A lysine on a strand of the YlmC/YmxH family sporulation protein from Bacillaceae lay at the heart of this site, where the starting nanobody met it with an aspartate and several aromatic rings.

Target sequence: MRLRDISSREVIDRSHGQKLGTPGALDVVIDETTGSIKEFVFPTSPALPFKKRQKEWSVPWDNIEQIGEDFIIIRS

Starting nanobody: QVQLQESGGGLVQPGGSLRLSCAASGFTFSDYHMSWVRQAPEKGLEWVSTISRSGGEIYYKDSVKGRFTVSRDNAKNTLYLQMNSLKPEDAAQYYCARDEYTSDGWFYDYDYLRGQGTQVTVSS

A model of the two together, with the target as the first chain:
Amino acid sequence: MRLRDISSREVIDRSHGQKLGTPGALDVVIDETTGSIKEFVFPTSPALPFKKRQKEWSVPWDNIEQIGEDFIIIRS
Amino acid sequence: QVQLQESGGGLVQPGGSLRLSCAASGFTFSDYHMSWVRQAPEKGLEWVSTISRSGGEIYYKDSVKGRFTVSRDNAKNTLYLQMNSLKPEDAAQYYCARDEYTSDGWFYDYDYLRGQGTQVTVSS
């Protein structure tokens, strides 16, 4: 499984009942000692008019419930 | 012309059951993921469940998991929602929604192509 392959999947927050959209780009934070994924890093939404794009949003690996064929399911 | 038509709503007592149906026409139903969304008075749209185009992936909002079951029959162009153990907080207008490929972006409200809805009322 490659990050580029899952960056086009739709993110759903099942806790709050929200579809969050497709991230388009996806990064991870890795524990240097173990090589384990600590967090998924999602880009923020597009900036509002006259406002620069916001910071990246990190979701702990434990809050990634499932990476499906067409969906990423999170709990927040 | 794309049409989604929900039916099966009604009045039920707490703990009761209802089965919603959604008839789809005007598009190739089996090409689209489908969702149920709902709206209570003075609230925004809330995502309830999604089923993938083949039926191979199914997801539920936490508060309805175990009580609601989504399914689809691609041969009949129909989406279903079986609702058991209904609670007062489930009362809402329920909409059948086609997932759109043209999302406006990340963290915005999801646009829904949806029908007129069917009302679910749970007596308190």
């Amino acid at each position: 499984m490659r990050l580029r392959d899952i960056s086009s999947r739709e993110v759903i927050d099942r806790s709050h009942g929200q579809k969050l959209g497709t991230p388009g780009a996806l990064d991870v934070v890795i524990d240097e000692t173990t090589g384990s994924i600590k967090e998924f890093v999602f880009p923020t939404s597009p900036a509002l008019p006259f406002k620069k794009r916001q910071k990246e949003w990190s979701v702990p690996w434990d809050n990634i419930e499932q990476i499906g064929e067409d969906f990423i399911i999170i709990r927040s | 012309q794309v049409q989604l038509q929900e039916s099966g709503g009604g009045l039920v007592q707490p703990g009761g059951s209802l089965r919603l149906s959604c008839a789809a026409s005007g598009f190739t139903f089996s090409d689209y993921h489908m969702s149920w969304v709902r709206q209570a008075p003075e609230k925004g749209l809330e995502w309830v469940s999604t089923i993938s185009r083949s039926g191979g992936e199914i997801y539920y909002k936490d508060s309805v998991k175990g009580r609601f079951t989504v399914s689809r029959d691609n041969a009949k162009n129909t989406l279903y929602l079986q609702m058991n153990s209904l609670k007062p907080e489930d009362a809402a207008q329920y909409y059948c929604a086609r997932d759109e490929y043209t999302s406006d972006g990340w963290f915005y409200d999801y646009d829904y192509l949806r029908g007129q809805g069917t009302q679910v009322t749970v007596s308190s």

Every structure described here, like every gain, loss and tie, was computed rather than measured. Each round mutated the template, meaning the best design so far. Numbering is sequential along each chain, with no antibody scheme applied.

Round 1 tried T102→D + W106→P + D109→N + Y110→S in CDR3. W106 had rested on a target patch of V11, L20 to P23, F42 and T44, and Y110 on target E10 and K19; the other two had no lasting contacts. Predicted binding was essentially unchanged, and the template stayed. P106 met target P43, T44 and R53, N109 hydrogen-bonded to the target K19 backbone, and S110 lost contact. Binder F107 took over part of the patch, perhaps compensating for the tryptophan.

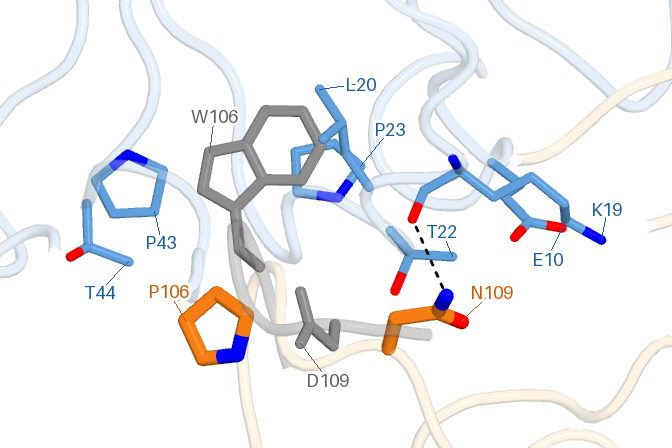
W106→P and D109→N near target K19, P43 and T44, with the old binder overlaid on the new pose (old side chains gray, new orange, target blue). The close-ups each come from a single predicted structure, whose polar contacts are dashed; the description keeps to bonds found in a majority of the models.

Round 2 made W106→F + F107→G + D109→N + Y110→E, revisiting three of those positions and adding F107, which had touched target L20, T44, S45 and W57. Predicted affinity rose, and this became the template. F106 covered the patch while its backbone bonded to target T44 and R53. G107 made backbone bonds with target L20 and A47, E110 made one with target K19, and binder Y108 gained target A47 and R53. Glycine's flexibility may have let the loop settle closer, though no mutation was tested alone.

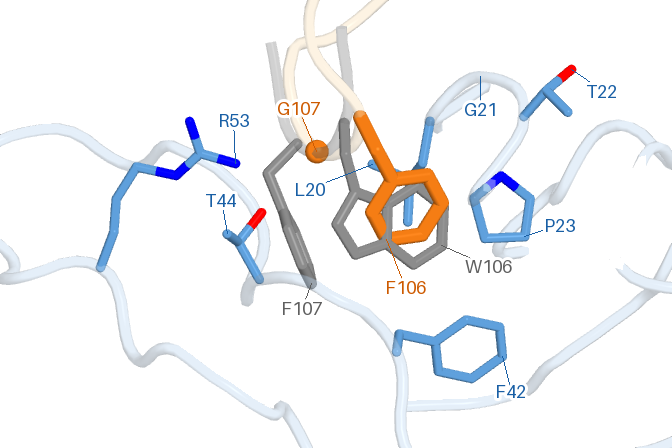
W106→F and F107→G beside target L20 to P23, F42, T44 and R53.

Round 3 introduced F106→Y + N109→D, changing the ring on the patch and an asparagine that grazed target Q18 and K19. The variant came out far behind in the prediction. It could not be placed reliably, so a cost for burying the hydroxyl or restoring the charge remained conjecture.

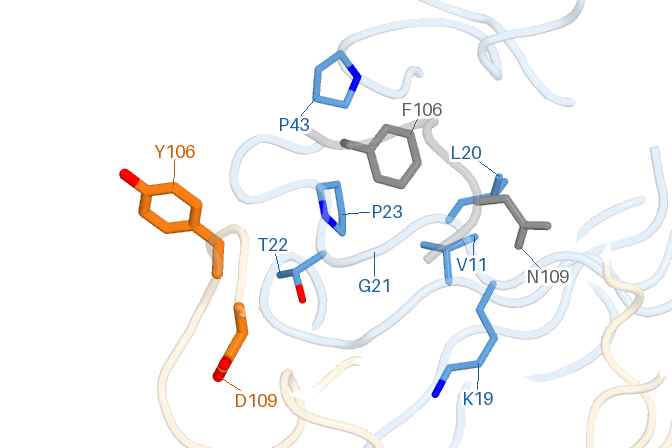
F106→Y and N109→D overlaid on the earlier pose, near target V11 and K19 to P23.

Round 4 tested G55→S at a CDR2 position with no stable target contact. Predicted binding improved, and the mutation was kept. The serine also stayed clear of the target, but binder H33 gained a hydrogen bond to target D70, suggesting an indirect effect through loop shape.

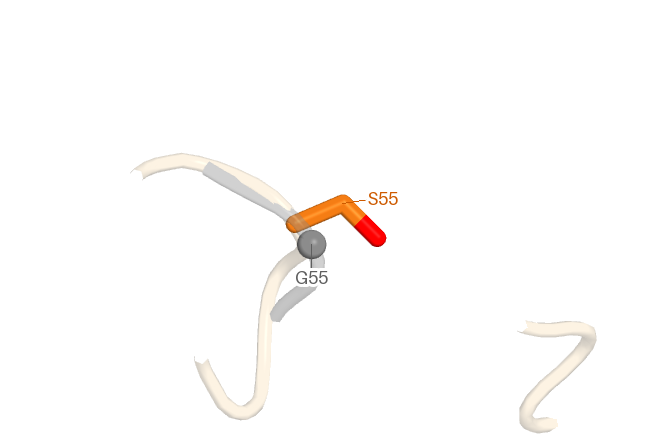
G55→S, with no target residue near enough to draw.

Round 5 paired Y59→M + Y108→I. Y59 in CDR2 had lain against target F71 and I73, while Y108 touched target A47 and hydrogen-bonded to target R53. Predicted affinity fell sharply, and no dependable pose emerged. Both replacements were hydrophobic but lacked the ring and hydroxyl, which may have mattered at either site.

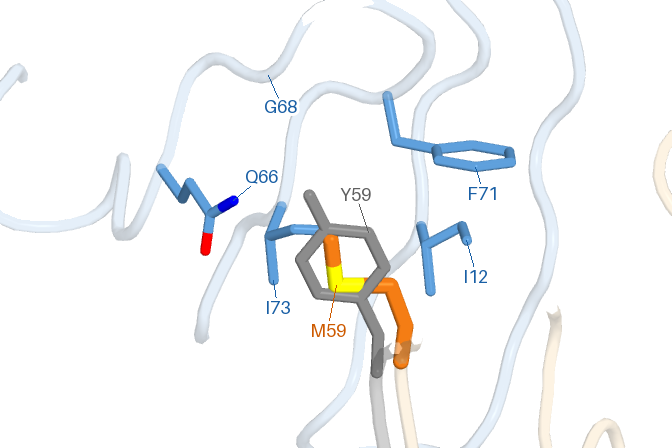
Y59→M near target Q66, F71 and I73.

Round 6 brought D99→N + G107→I. D99 in CDR3 had formed a salt bridge with target K19, close to target E10, and G107 had bonded to the target backbone at L20 and A47. The pair scored far below the template in the prediction. N99 hydrogen-bonded to target E10 instead, and I107 only brushed target K19 and L20. Losing the charge pair, the backbone bonds or both probably explained the drop.

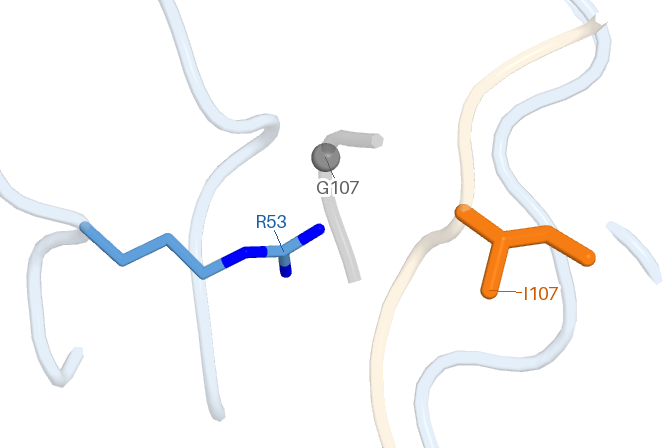
G107→I near target R53, with the old binder overlaid on the new pose.

In round 7, G105→A + F106→T replaced a glycine that skimmed target L20 and the ring covering the patch. Predicted binding was greatly reduced. T106 held no lasting contact, and binder G107 and Y108 both let go of target A47. A small polar side chain probably could not anchor this loop, although the alanine may also have distorted it.

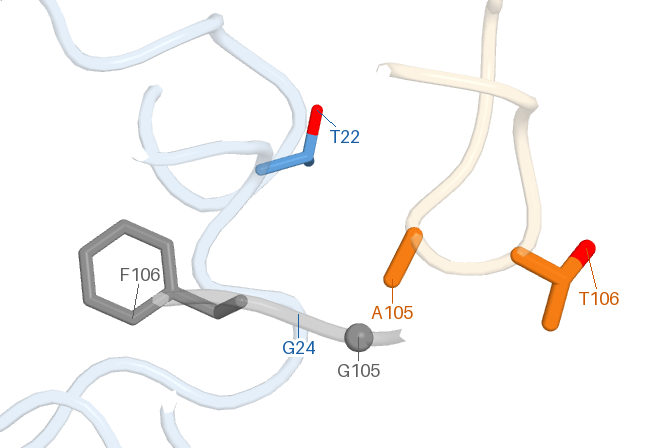
F106→T and G105→A near target T22 and G24, with the old binder overlaid on the new pose.

Round 8 altered CDR2 with E57→H + Y59→L. E57 had lain along target G68 to F71, hydrogen-bonding to the backbone of E69 and D70, while binder Y59 covered target F71 and I73. The prediction put this variant far behind. Without a trustworthy pose, neither mutation could be singled out.

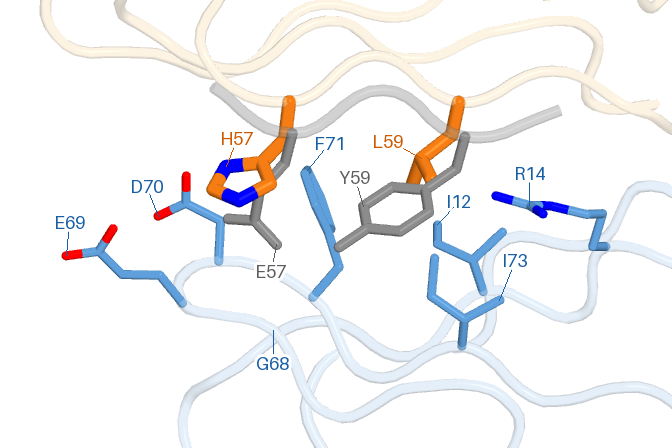
E57→H and Y59→L beside target G68 to F71 and I73.

Round 9 combined Y59→F + F106→T, removing the hydroxyl from the ring on target F71 and I73, and the whole ring from the patch. Predicted affinity dropped steeply, and the binder's placement was uncertain. The threonine shared with round 7 was a plausible cause, but the hydroxyl may have counted too.

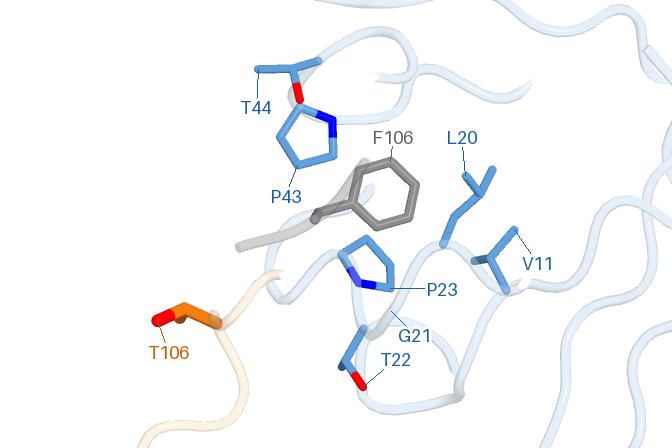
F106→T overlaid on the earlier pose, near target V11, L20 to P23 and T44.

Round 10 applied D99→Y alone to the salt-bridge partner of target K19. Predicted binding was much reduced. The tyrosine lay against target E10, K19 and F71, yet those contacts apparently could not replace a negative charge beside the lysine.

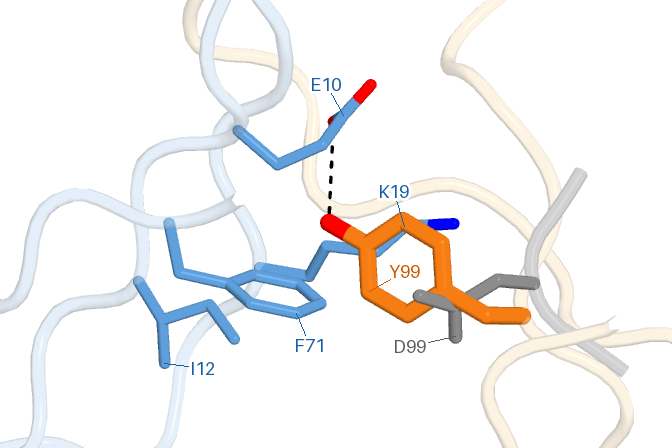
D99→Y among target E10, I12, K19 and F71.

Round 11 tried H33→Y + F106→L. H33 in CDR1 had touched target F71 and hydrogen-bonded to target D70, and F106 had occupied the patch. The variant scored far below the template in the prediction, with no reliable pose. Tyrosine may have been too bulky, or leucine a poor substitute for a flat ring.

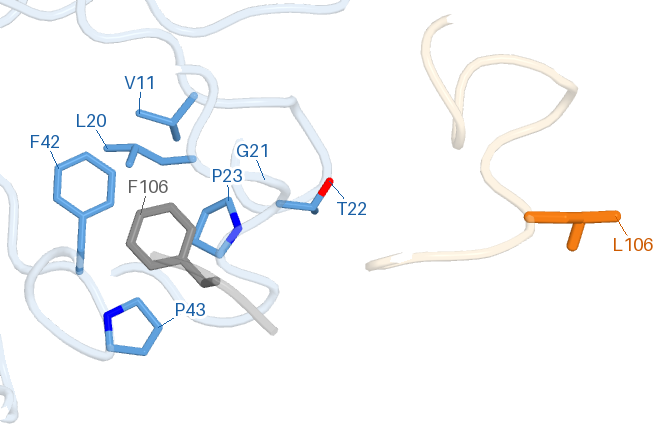
F106→L overlaid on the earlier pose, near target V11, L20, P23 and F42.

Round 12 made G56→S + D104→L, in CDR2 and CDR3, where neither residue had held a target contact. It came out ahead in the prediction and became the template. Neither new residue engaged the target, but binder R53 gained a salt bridge to target D70. Replacing another glycine may have steadied CDR2, though the leucine's share was unknown.

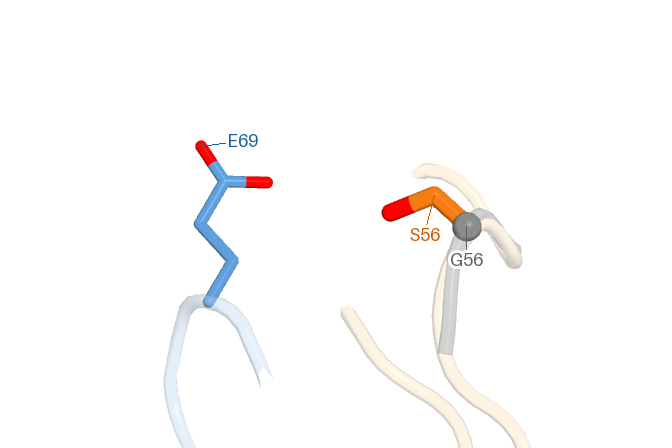
G56→S near target E69.

Round 13 introduced T50→I + D111→W. T50 in CDR2 had touched target F71, while D111 in CDR3 had no regular partner. Predicted affinity rose, and both mutations were carried forward. I50 reached target I12 as well as F71, and W111 lay against target K19. That lysine gained a bond to the backbone of binder E100 while losing its packing with binder W47 and its backbone bond with binder E110. Fuller hydrophobic cover, including over the lysine's long carbon chain, was a likely benefit.

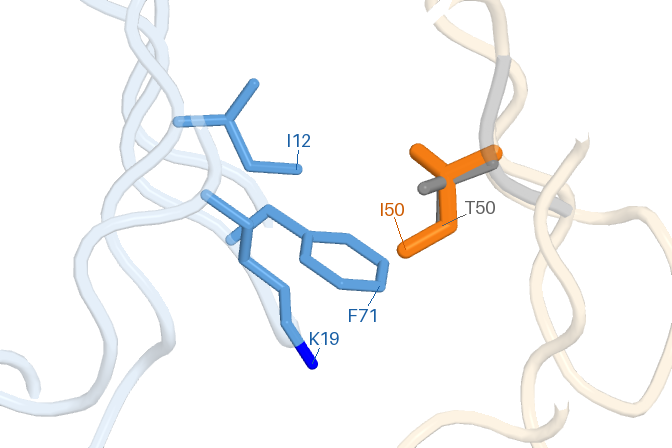
T50→I beside target I12, K19 and F71.

Round 14 tested Y59→K + Y108→N. In this template Y59 touched target Q66, F71 and I73, and Y108 touched target A47 and R53. Predicted binding was strongly reduced. K59 hydrogen-bonded to target Q66 and kept I73 but left F71; N108 retained only the hydrogen bond to target R53. Polar bonds seemed a poor exchange for aromatic packing.

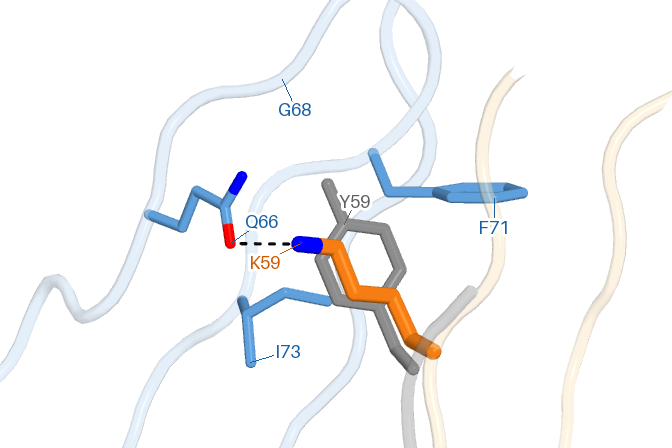
Y59→K near target Q66, G68, F71 and I73.

Round 15 paired E57→N + N109→F. E57 had bonded to the target backbone at E69 and D70, and N109 to that at K19, while also touching target Q18. The variant fell far behind in the prediction. N57 hydrogen-bonded to target D70 and F109 lay on target Q18 and K19, but the earlier bonds to the backbone were gone, a probable cost at either position.

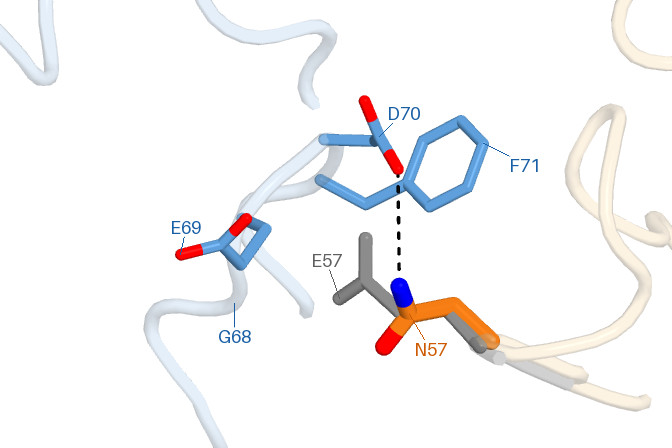
E57→N beside target G68, E69, D70 and F71.

Round 16 changed only that backbone-binding glutamate, with E57→L. Predicted affinity fell by a wide margin. Leucine touched target D70 and F71, but its side chain could not hydrogen-bond. The glutamate's bonds apparently outweighed any repulsion from this acidic loop.

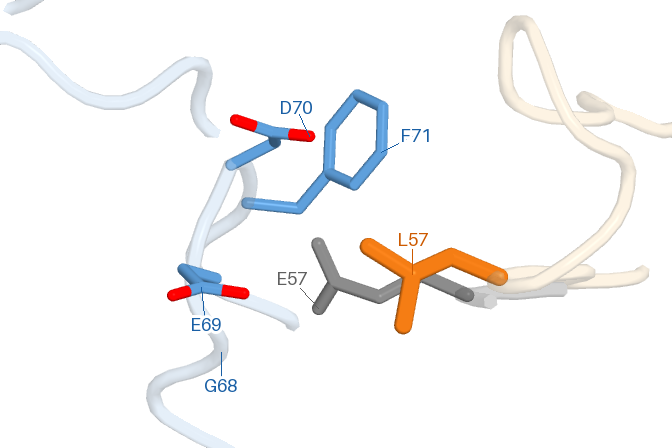
E57→L against target G68 to F71.

Round 17 combined H33→G + S56→D + Y59→R + F106→M. H33 and Y59 had flanked target F71, S56 had grazed target E69, and F106 had covered the patch. The set scored far below the template in the prediction. No credible pose remained to explain this, though removing three interface rings at once probably contributed.

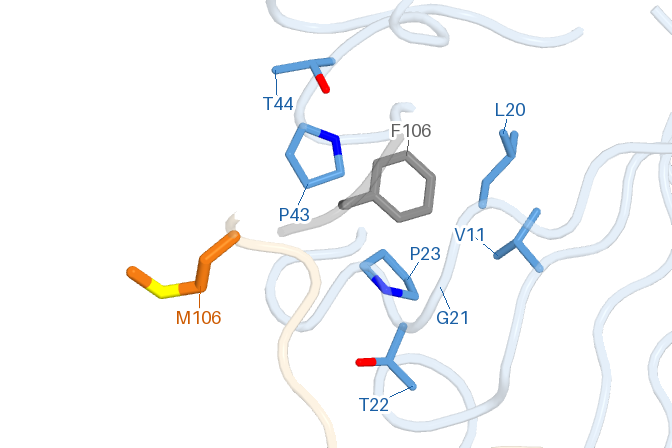
F106→M overlaid on the earlier pose, near target V11, L20 to P23 and T44.

The best design was the round 13 template, which stood far above the start in predicted binding and had a confidently modelled interface. It carried T50→I + G55→S + G56→S + D104→L + W106→F + F107→G + D109→N + Y110→E + D111→W.

Final sequence: QVQLQESGGGLVQPGGSLRLSCAASGFTFSDYHMSWVRQAPEKGLEWVSIISRSSSEIYYKDSVKGRFTVSRDNAKNTLYLQMNSLKPEDAAQYYCARDEYTSLGFGYNEWYLRGQGTQVTVSS

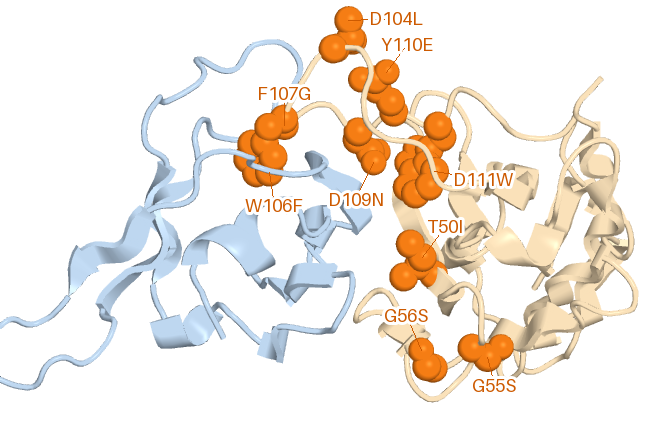
The final complex, with the target pale blue, the binder pale orange and side chains that differ from the start as orange spheres.

In CDR3, the predictions favored an acid at 99 for target K19, phenylalanine at 106 on the patch around target L20 and P23, glycine at 107 for close backbone pairing, and tyrosine at 108 against target A47 and R53. Binder N109 and W111 completed the setting of the lysine. Around target D70 and F71, they favored histidine at 33, a hydrophobic isoleucine at 50, a hydrogen-bonding glutamate at 57 and tyrosine at 59, with serines at 55 and 56 possibly supporting the loop. Framework W47 and D62, never varied, held the region around target R14.

The clearest things to avoid were replacing the acids at 57 or 99 with hydrophobic or aromatic side chains, since each was tested alone. Every variant that replaced Y59, F106 or Y108 also lost heavily in predicted binding, but those preferences rested on combined mutations.